# Designing a Binder for a Bacterial Nuclease, Round by Round

The surface this binder covers is a mostly greasy patch on a bacterial nuclease, built from strands, loops and one helix. Aromatic and other nonpolar side chains fill its middle, while charged residues line the helix beside it. The binder is an 85-residue minibinder that lays its long first helix across the patch, with helix 2 and the C-terminal end at the sides. All structures and binding outcomes here are computed by a prediction model, not measured in a laboratory.

Target sequence: MAMTPEGKVKKKIVEQLKALGCYYFFPATGGYGKSGVPDIVGCYNGKFFGIECKAGKNTPTALQEKNLREISEAYGIACVVNEDNMNDIKQILGG

Starting design: SQERRRRRKSAALFFFYFLFALENGEMTDEQLDEFVDFLARFKFPVASKADLRKIRKELRKGNPPAVKELEELKKEAKKAIKKSS

At the start, the binder's F14 and Y17 reach the target's F25, V41 and F48, and its K78 and K82 form salt bridges with the target's E70. Each round tests mutations on the best design so far.

## 1. Y17H, A21H and F35L

Y17, in helix 1, packs against the target's F25, P27, V37, P38, V41, F48 and I71 and hydrogen-bonds to N67. A21, one turn on, touches F25, and F35 in helix 2 touches Y23 and F25.

Target affinity is predicted to be far lower than that of the best design so far, so the starting design stays. The model finds no reliable placement for the new side chains. Two polar histidines probably suit this nonpolar surface poorly, but the three mutations cannot be separated.

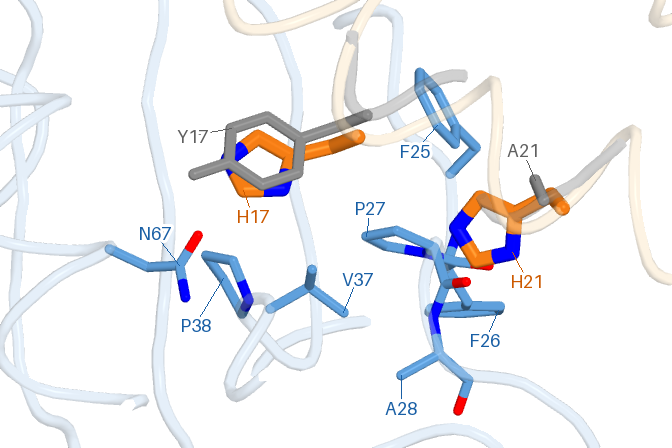
Y17H and A21H laid onto the earlier design's pose, with old side chains gray, new ones orange and target residues including F25, V37, P38 and N67 blue. In every panel, a dashed line is a polar contact in that particular model; the text counts only contacts that most of the models share.

## 2. P65A

P65 sits in helix 4 and has no steady contact with the target.

Our calculations indicate that P65A favors complex formation with the target, and the mutation is carried forward. A65 makes no steady contact either. The one gain is elsewhere, where the binder's E34 now packs on the target's Y23. That contact alone does not explain the improvement.

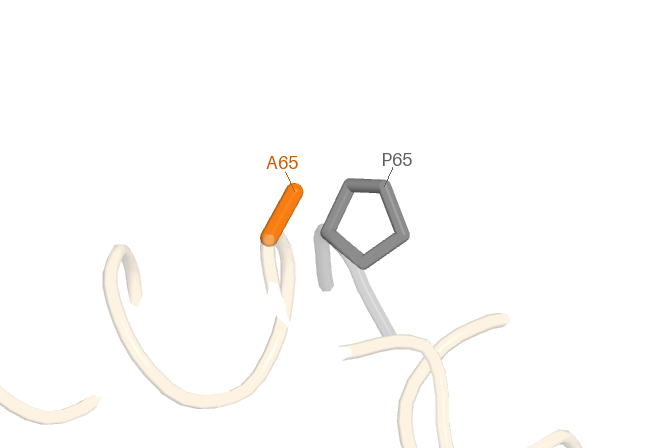
P65A in helix 4, where no target residue is close enough to be drawn.

## 3. K9A, E26M, E34R and L39M

K9, in helix 1, packs on the target's A74 and Y75. E26, in the loop after that helix, only grazes T29. E34 in helix 2 packs on Y23, and nearby L39 has no steady contact.

The complex between the target and this variant is predicted to bind more tightly than the best design so far, and all four mutations are kept. A9 retains A74 but loses Y75, M26 now packs on T29, and R34 stays on Y23. The binder's S85 also gains A74 and a hydrogen bond from its backbone to Y75. Nonpolar methionine probably suits the loop contact better than charged glutamate, though no single mutation can claim the gain.

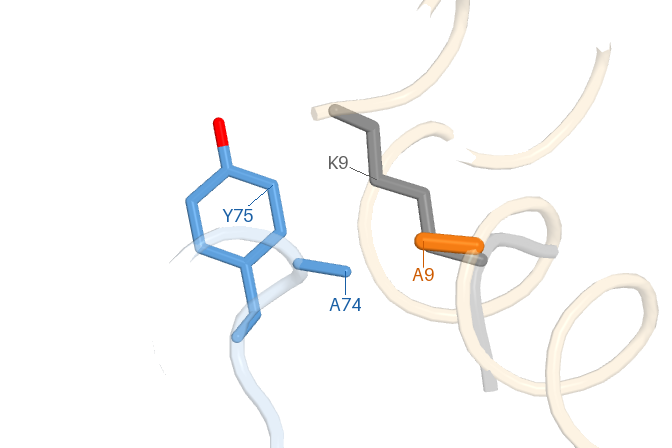
K9A beside the target's A74 and Y75.

## 4. A11M, I81A and S85Q

A11, in helix 1, has no steady contact, and I81 in helix 4 only brushes the target's A74. S85, at the C-terminal end, packs on A74 and hydrogen-bonds to Y75 through its backbone.

Target affinity is predicted to be higher than that of the best design so far, and the three mutations are carried forward. Q85 keeps both contacts and adds E73, M11 comes just within reach of F48, and A81 touches nothing steadily. The binder's S10 now packs on F48 and hydrogen-bonds to the backbone of A74, while F38 loses Y23. The longer, uncharged Q85 may help by reaching further, but the mutations came together.

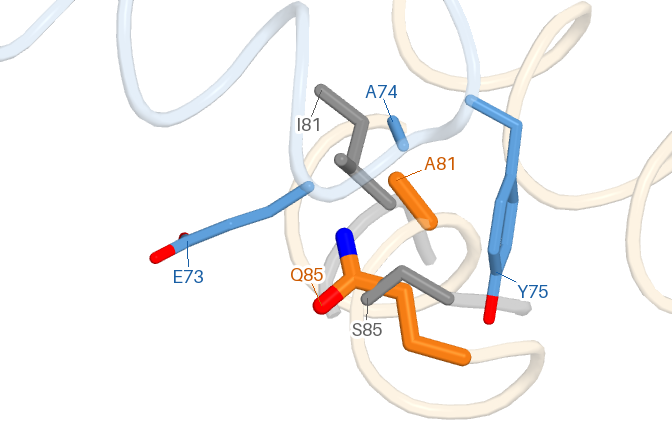
S85Q and I81A near the target's E73, A74 and Y75.

## 5. F14Y

F14, in the middle of helix 1, packs on the target's Y23, F25, V41, G42, C43 and F48. This mutation adds one hydroxyl group to its ring.

Our calculations indicate that F14Y strongly disfavors complex formation with the target, so F14 stays. Y14 touches the same six residues, but A9 loses Y75, Y17 loses F25 and K82 loses its salt bridge with E70. A likely reason is that the added polar group is costly in such nonpolar surroundings.

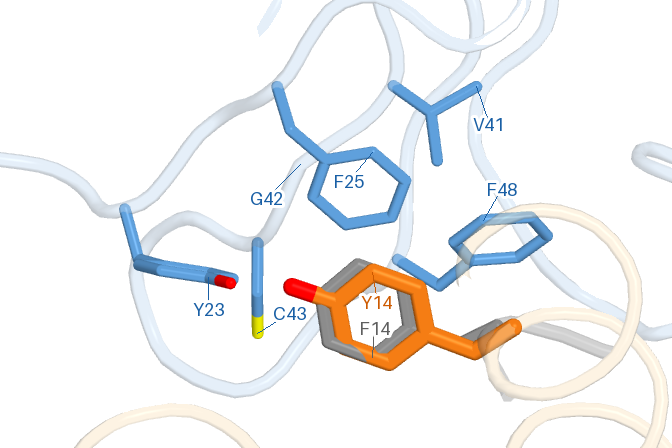
F14Y among the target's Y23, F25, V41, G42, C43 and F48.

## 6. L13P, F42Y and K82R

L13, in helix 1, packs on the target's F48, E70, I71 and A74. F42 in helix 2 rests on G46, and K82 in helix 4 forms a salt bridge with E70.

The complex between the target and this variant is predicted to bind far less tightly than the best design so far, and none of the mutations is kept. No new contacts can be read with confidence. Proline tends to disrupt a helix, so L13P is a plausible culprit, but the other two were not tested apart from it.

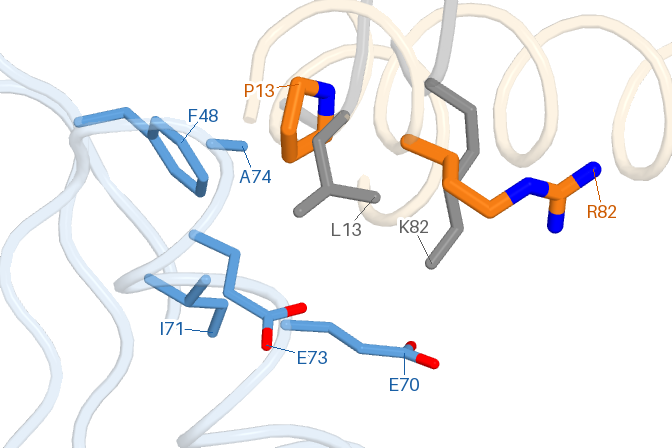
L13P and K82R laid onto the earlier design's pose, near the target's F48, E70, I71 and A74.

## 7. A9L, Y17K, F20Y and K82M

A9 packs on the target's Y75. Y17 holds F25, V37, P38, V41 and I71 and hydrogen-bonds to N67. F20, further along helix 1, packs on P27, S35 and V37, and K82 pairs with E70.

Target affinity is predicted to be far lower than that of the best design so far, which stays unchanged. The interface is not placed reliably. Y17K puts a positive charge where an aromatic ring met mostly nonpolar residues, and K82M removes a charge that faced E70. Either could contribute, and the round cannot say which matters more.

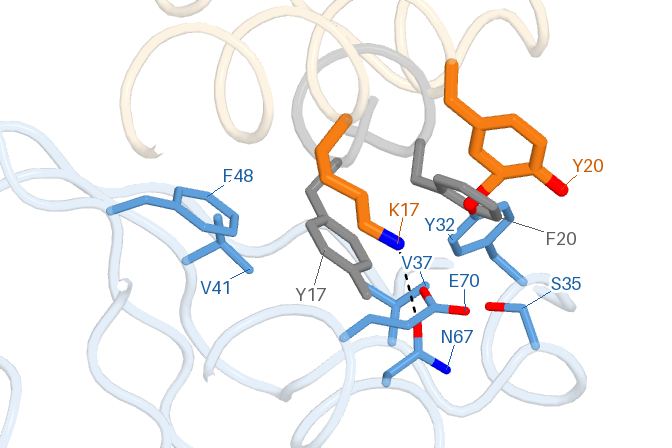
Y17K and F20Y near the target's S35, V37, V41, F48 and N67.

## 8. M11K, L13I, F18H and M27A

M11 barely reaches the target's F48, while L13 packs on F48, E70, I71 and A74. F18 in helix 1 and M27 in the following loop both pack on F25.

Our calculations indicate that this combination strongly disfavors complex formation with the target, and it is dropped. The new side chains have no dependable positions. F18H and M27A together replace two sizable nonpolar groups facing F25 with a polar one and a small one, which may explain part of the loss.

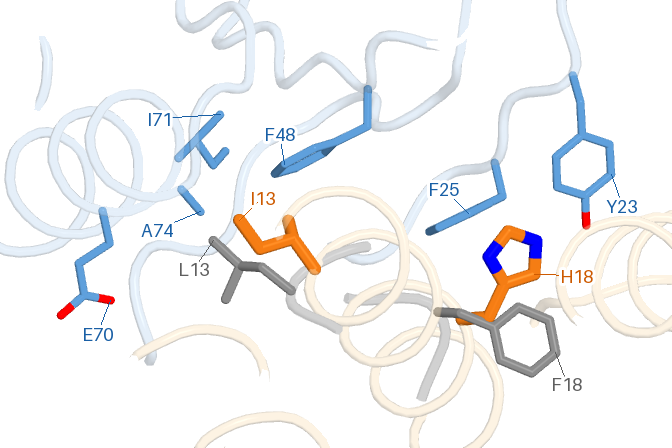
L13I and F18H laid onto the earlier design's pose, near the target's F25, F48, I71 and A74.

## 9. A9S, S10F, N24D and F42K

A9 packs on the target's Y75. S10 packs on F48 and hydrogen-bonds to A74's backbone through both its side chain and its own backbone. N24, near the end of helix 1, packs on T29 and hydrogen-bonds to the backbone of F26. F42 packs on G46.

The complex between the target and this variant is predicted to bind far less tightly than the best design so far, so these mutations go no further. F10 packs on F48 and A74 without the hydrogen bonds, S9 only grazes A74, and D24 and K42 lose steady contact. The lost polar and nonpolar contacts plausibly add up, with no way to divide the blame.

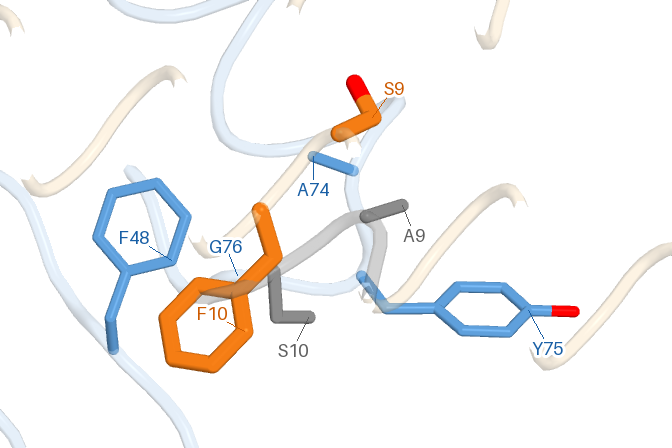
S10F and A9S near the target's F48, A74 and Y75.

## 10. R8G

R8 lies in helix 1 but has no steady contact with the target.

Target affinity is predicted to be lower than that of the best design so far, and R8 is retained. G8 makes no contact either, so the interface does not explain the drop. Glycine is flexible and may loosen the helix that carries much of the binding surface.

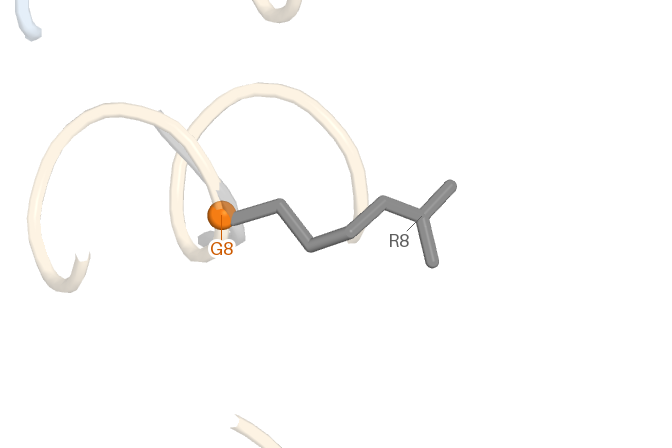
R8G in helix 1, where no target residue is close enough to be drawn.

## 11. E3A, F20E, M27I and F38I

E3, near the start of helix 1, touches nothing steadily. F20 packs on the target's P27, S35 and V37, M27 packs on F25, and F38 in helix 2 packs on C43.

Our calculations indicate that this combination favors complex formation with the target, and all four mutations are carried forward. I27 keeps F25, and I38 moves from C43 to Y23. E20 only grazes its old partners, while M26 gains F26 and A28, and A21 gains P27. Other contacts disappear, including F35 with F25 and the salt bridge between K82 and E70, so the contacts do not clearly explain the gain.

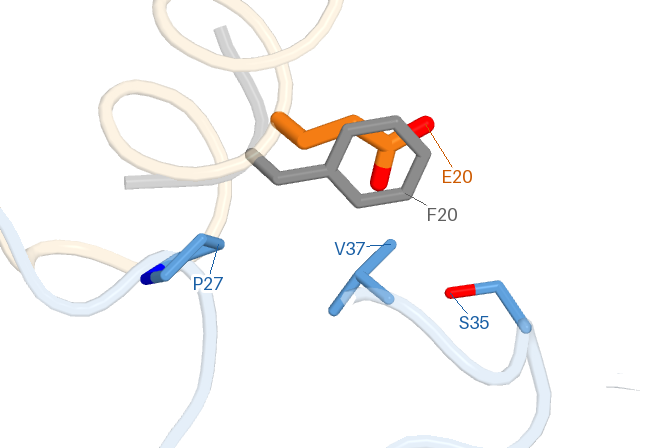
F20E near the target's P27, S35 and V37.

## 12. N24V, R34W, F42S and K78Y

N24 hydrogen-bonds to the backbone of the target's P27. R34 packs on Y23, and F42 on C43 and G46. K78, in helix 4, forms a salt bridge with E70 but lies close to the like-charged K66.

The complex between the target and this variant is predicted to bind far less tightly than the best design so far, which remains in place. V24 packs on A28 without the hydrogen bond, and S42 loses steady contact. W34 adds C22 to Y23, and Y78 packs on K34 and E70 and hydrogen-bonds to E70. Those gains evidently do not compensate, perhaps because valine cannot replace N24's polar contact and serine is too small at 42.

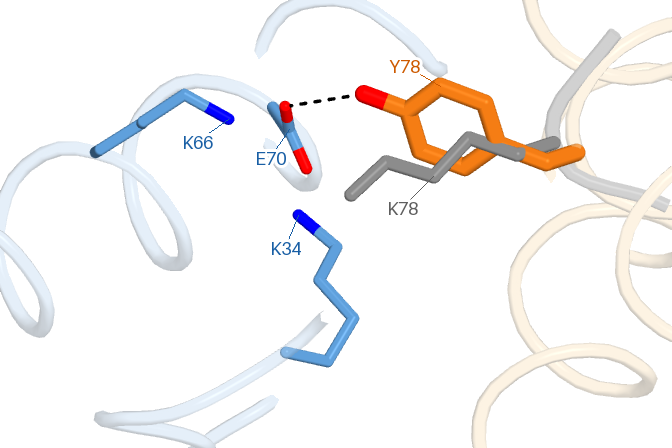
K78Y near the target's K34, K66 and E70.

## 13. F14L, M26L and I38Q

F14 again covers the target's Y23, F25, V41, G42, C43 and F48. M26 packs on F26, P27, A28 and T29, and I38 on Y23.

Target affinity is predicted to be far lower than that of the best design so far, so the three original residues stay. L14 loses Y23 and V41, L26 loses F26, and Q38 still packs on Y23. Leucine is smaller than phenylalanine and lacks its ring, which may leave the patch less well filled, though F14L was not tested alone.

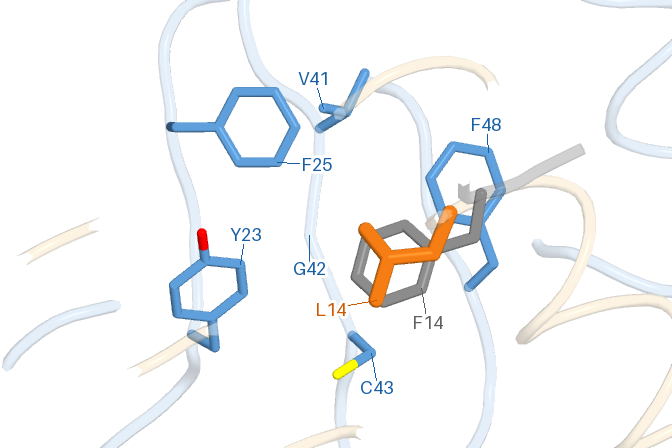
F14L among the target's Y23, F25, V41, G42, C43 and F48.

## 14. R34Q

R34, in helix 2, packs on the target's Y23.

Our calculations indicate that R34Q is roughly neutral toward complex formation with the target, and the design keeps R34. Q34 packs on Y23 as well. This suggests that the positive charge matters little here.

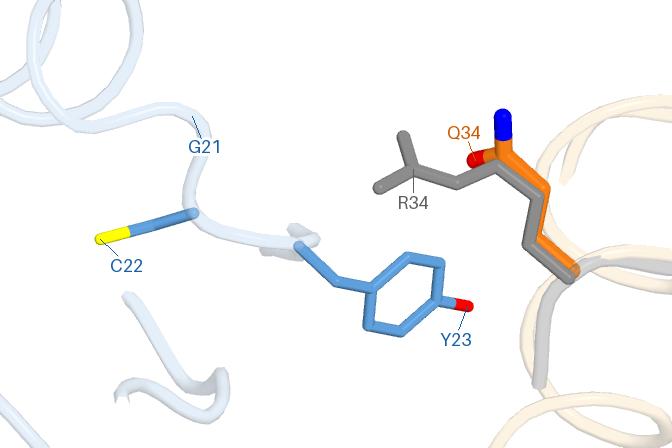
R34Q near the target's G21, C22 and Y23.

## 15. Y17N

Y17 packs on the target's V37, P38, V41, F48 and I71, and both packs on and hydrogen-bonds to N67. Here it changes alone.

The complex between the target and the Y17N variant is predicted to bind far less tightly than the best design so far, so Y17 stays. The model no longer places the interface with confidence. Asparagine is polar but small and has no ring, so it probably cannot replace tyrosine's broad nonpolar contact.

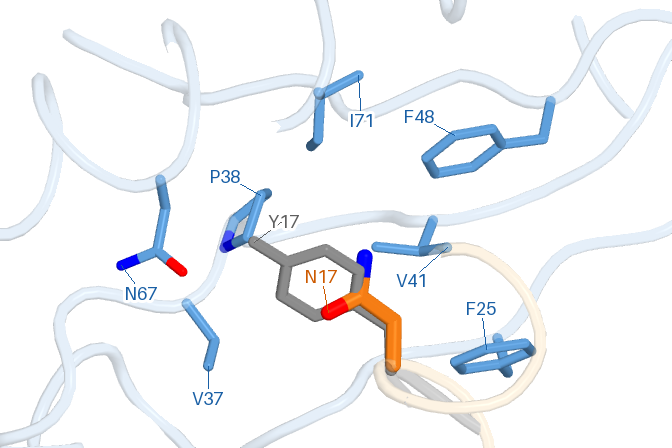
Y17N laid onto the earlier design's pose, near the target's V37, P38, V41, F48, N67 and I71.

## 16. N24Q, R34P, F35A and K78I

N24 hydrogen-bonds to the backbone of the target's P27. R34 and F35 both pack on Y23, and K78 forms its salt bridge with E70.

Target affinity is predicted to be far lower than that of the best design so far, and the mutations are set aside. Q24 hydrogen-bonds to the backbone of Y32 instead of P27, P34 and A35 still touch Y23, and I78 loses steady contact. Losing the charge that faced E70 may contribute, as may a proline within helix 2, but the causes remain entangled.

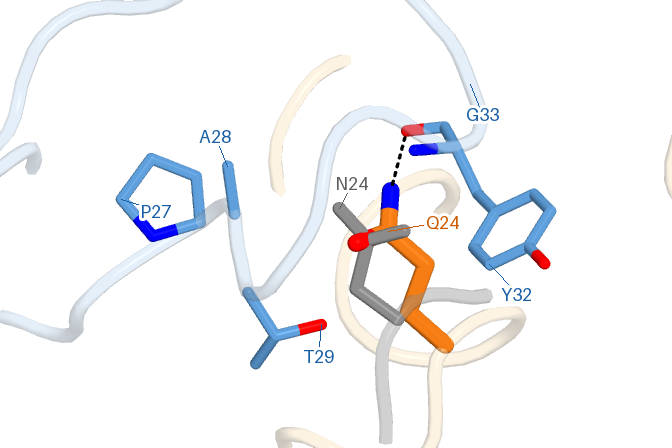
N24Q near the target's P27, A28, T29 and Y32.

## 17. L13W, R34N and Q85E

L13 packs on the target's F48, E70, I71 and A74, and R34 on Y23. Q85 packs on E73 and A74 and hydrogen-bonds to Y75 through its backbone.

Our calculations indicate that this combination strongly disfavors complex formation with the target, and it is not adopted. W13 loses I71, N34 keeps Y23, and E85 only grazes E73. The binder's Q31 also loses its contacts with Y23 and Y24. Placing E85 near the like-charged E73 may be unfavorable, while bulky W13 could also be at fault.

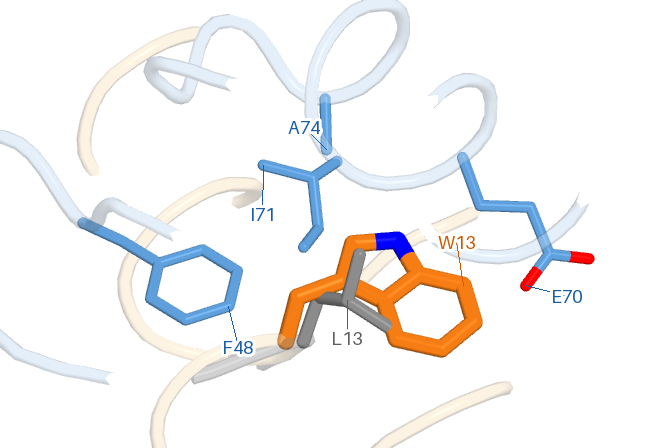
L13W near the target's F48, E70, I71 and A74.

## The final design

The best design overall is the one from round 11, predicted to bind far more strongly than the start. It combines the mutations kept in rounds 2, 3, 4 and 11.

Final design: SQARRRRRASMALFFFYFLEALENGMITDEQLDRFVDIMARFKFPVASKADLRKIRKELRKGNPAAVKELEELKKEAKKAAKKSQ

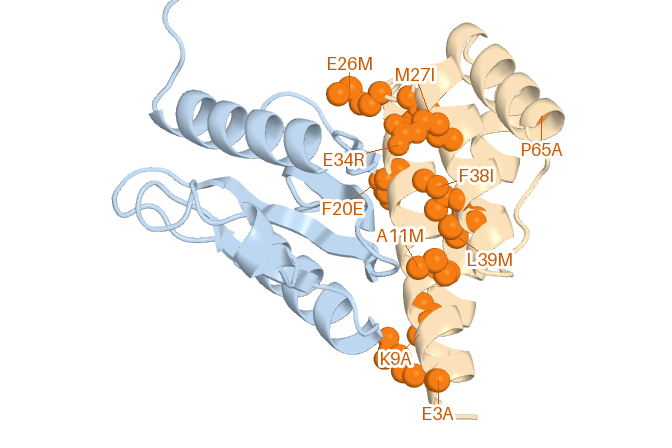
The whole final complex, with the target pale blue, the binder pale orange and the side chains that differ from the start shown as orange spheres.

## What this target wants from a binder

The predictions favor a nonpolar first helix centered on F14 and Y17. Position 14 wants phenylalanine: the added hydroxyl of tyrosine is costly on its own, and leucine appears only in a losing combination. Position 17 wants tyrosine, whose ring meets the nonpolar patch while it also hydrogen-bonds to the target's N67. Asparagine fails there alone, and histidine and lysine fail in company.

Around that center the evidence is less direct. L13 suits the surface formed by the target's F48, I71 and A74, and proline, isoleucine and tryptophan all appear there only in losing combinations. The same caution applies to N24, whose side chain hydrogen-bonds to the target's backbone, to F42, and to K78, which faces E70.

At the edges, the predictions favor small A9, nonpolar M26 and uncharged Q85, each from a winning combination. Position 34 is more tolerant, since arginine and glutamine score alike. Things to avoid are polar or charged replacements in the nonpolar center, prolines within the helices, and glycine at position 8, which lowers predicted binding without touching the target.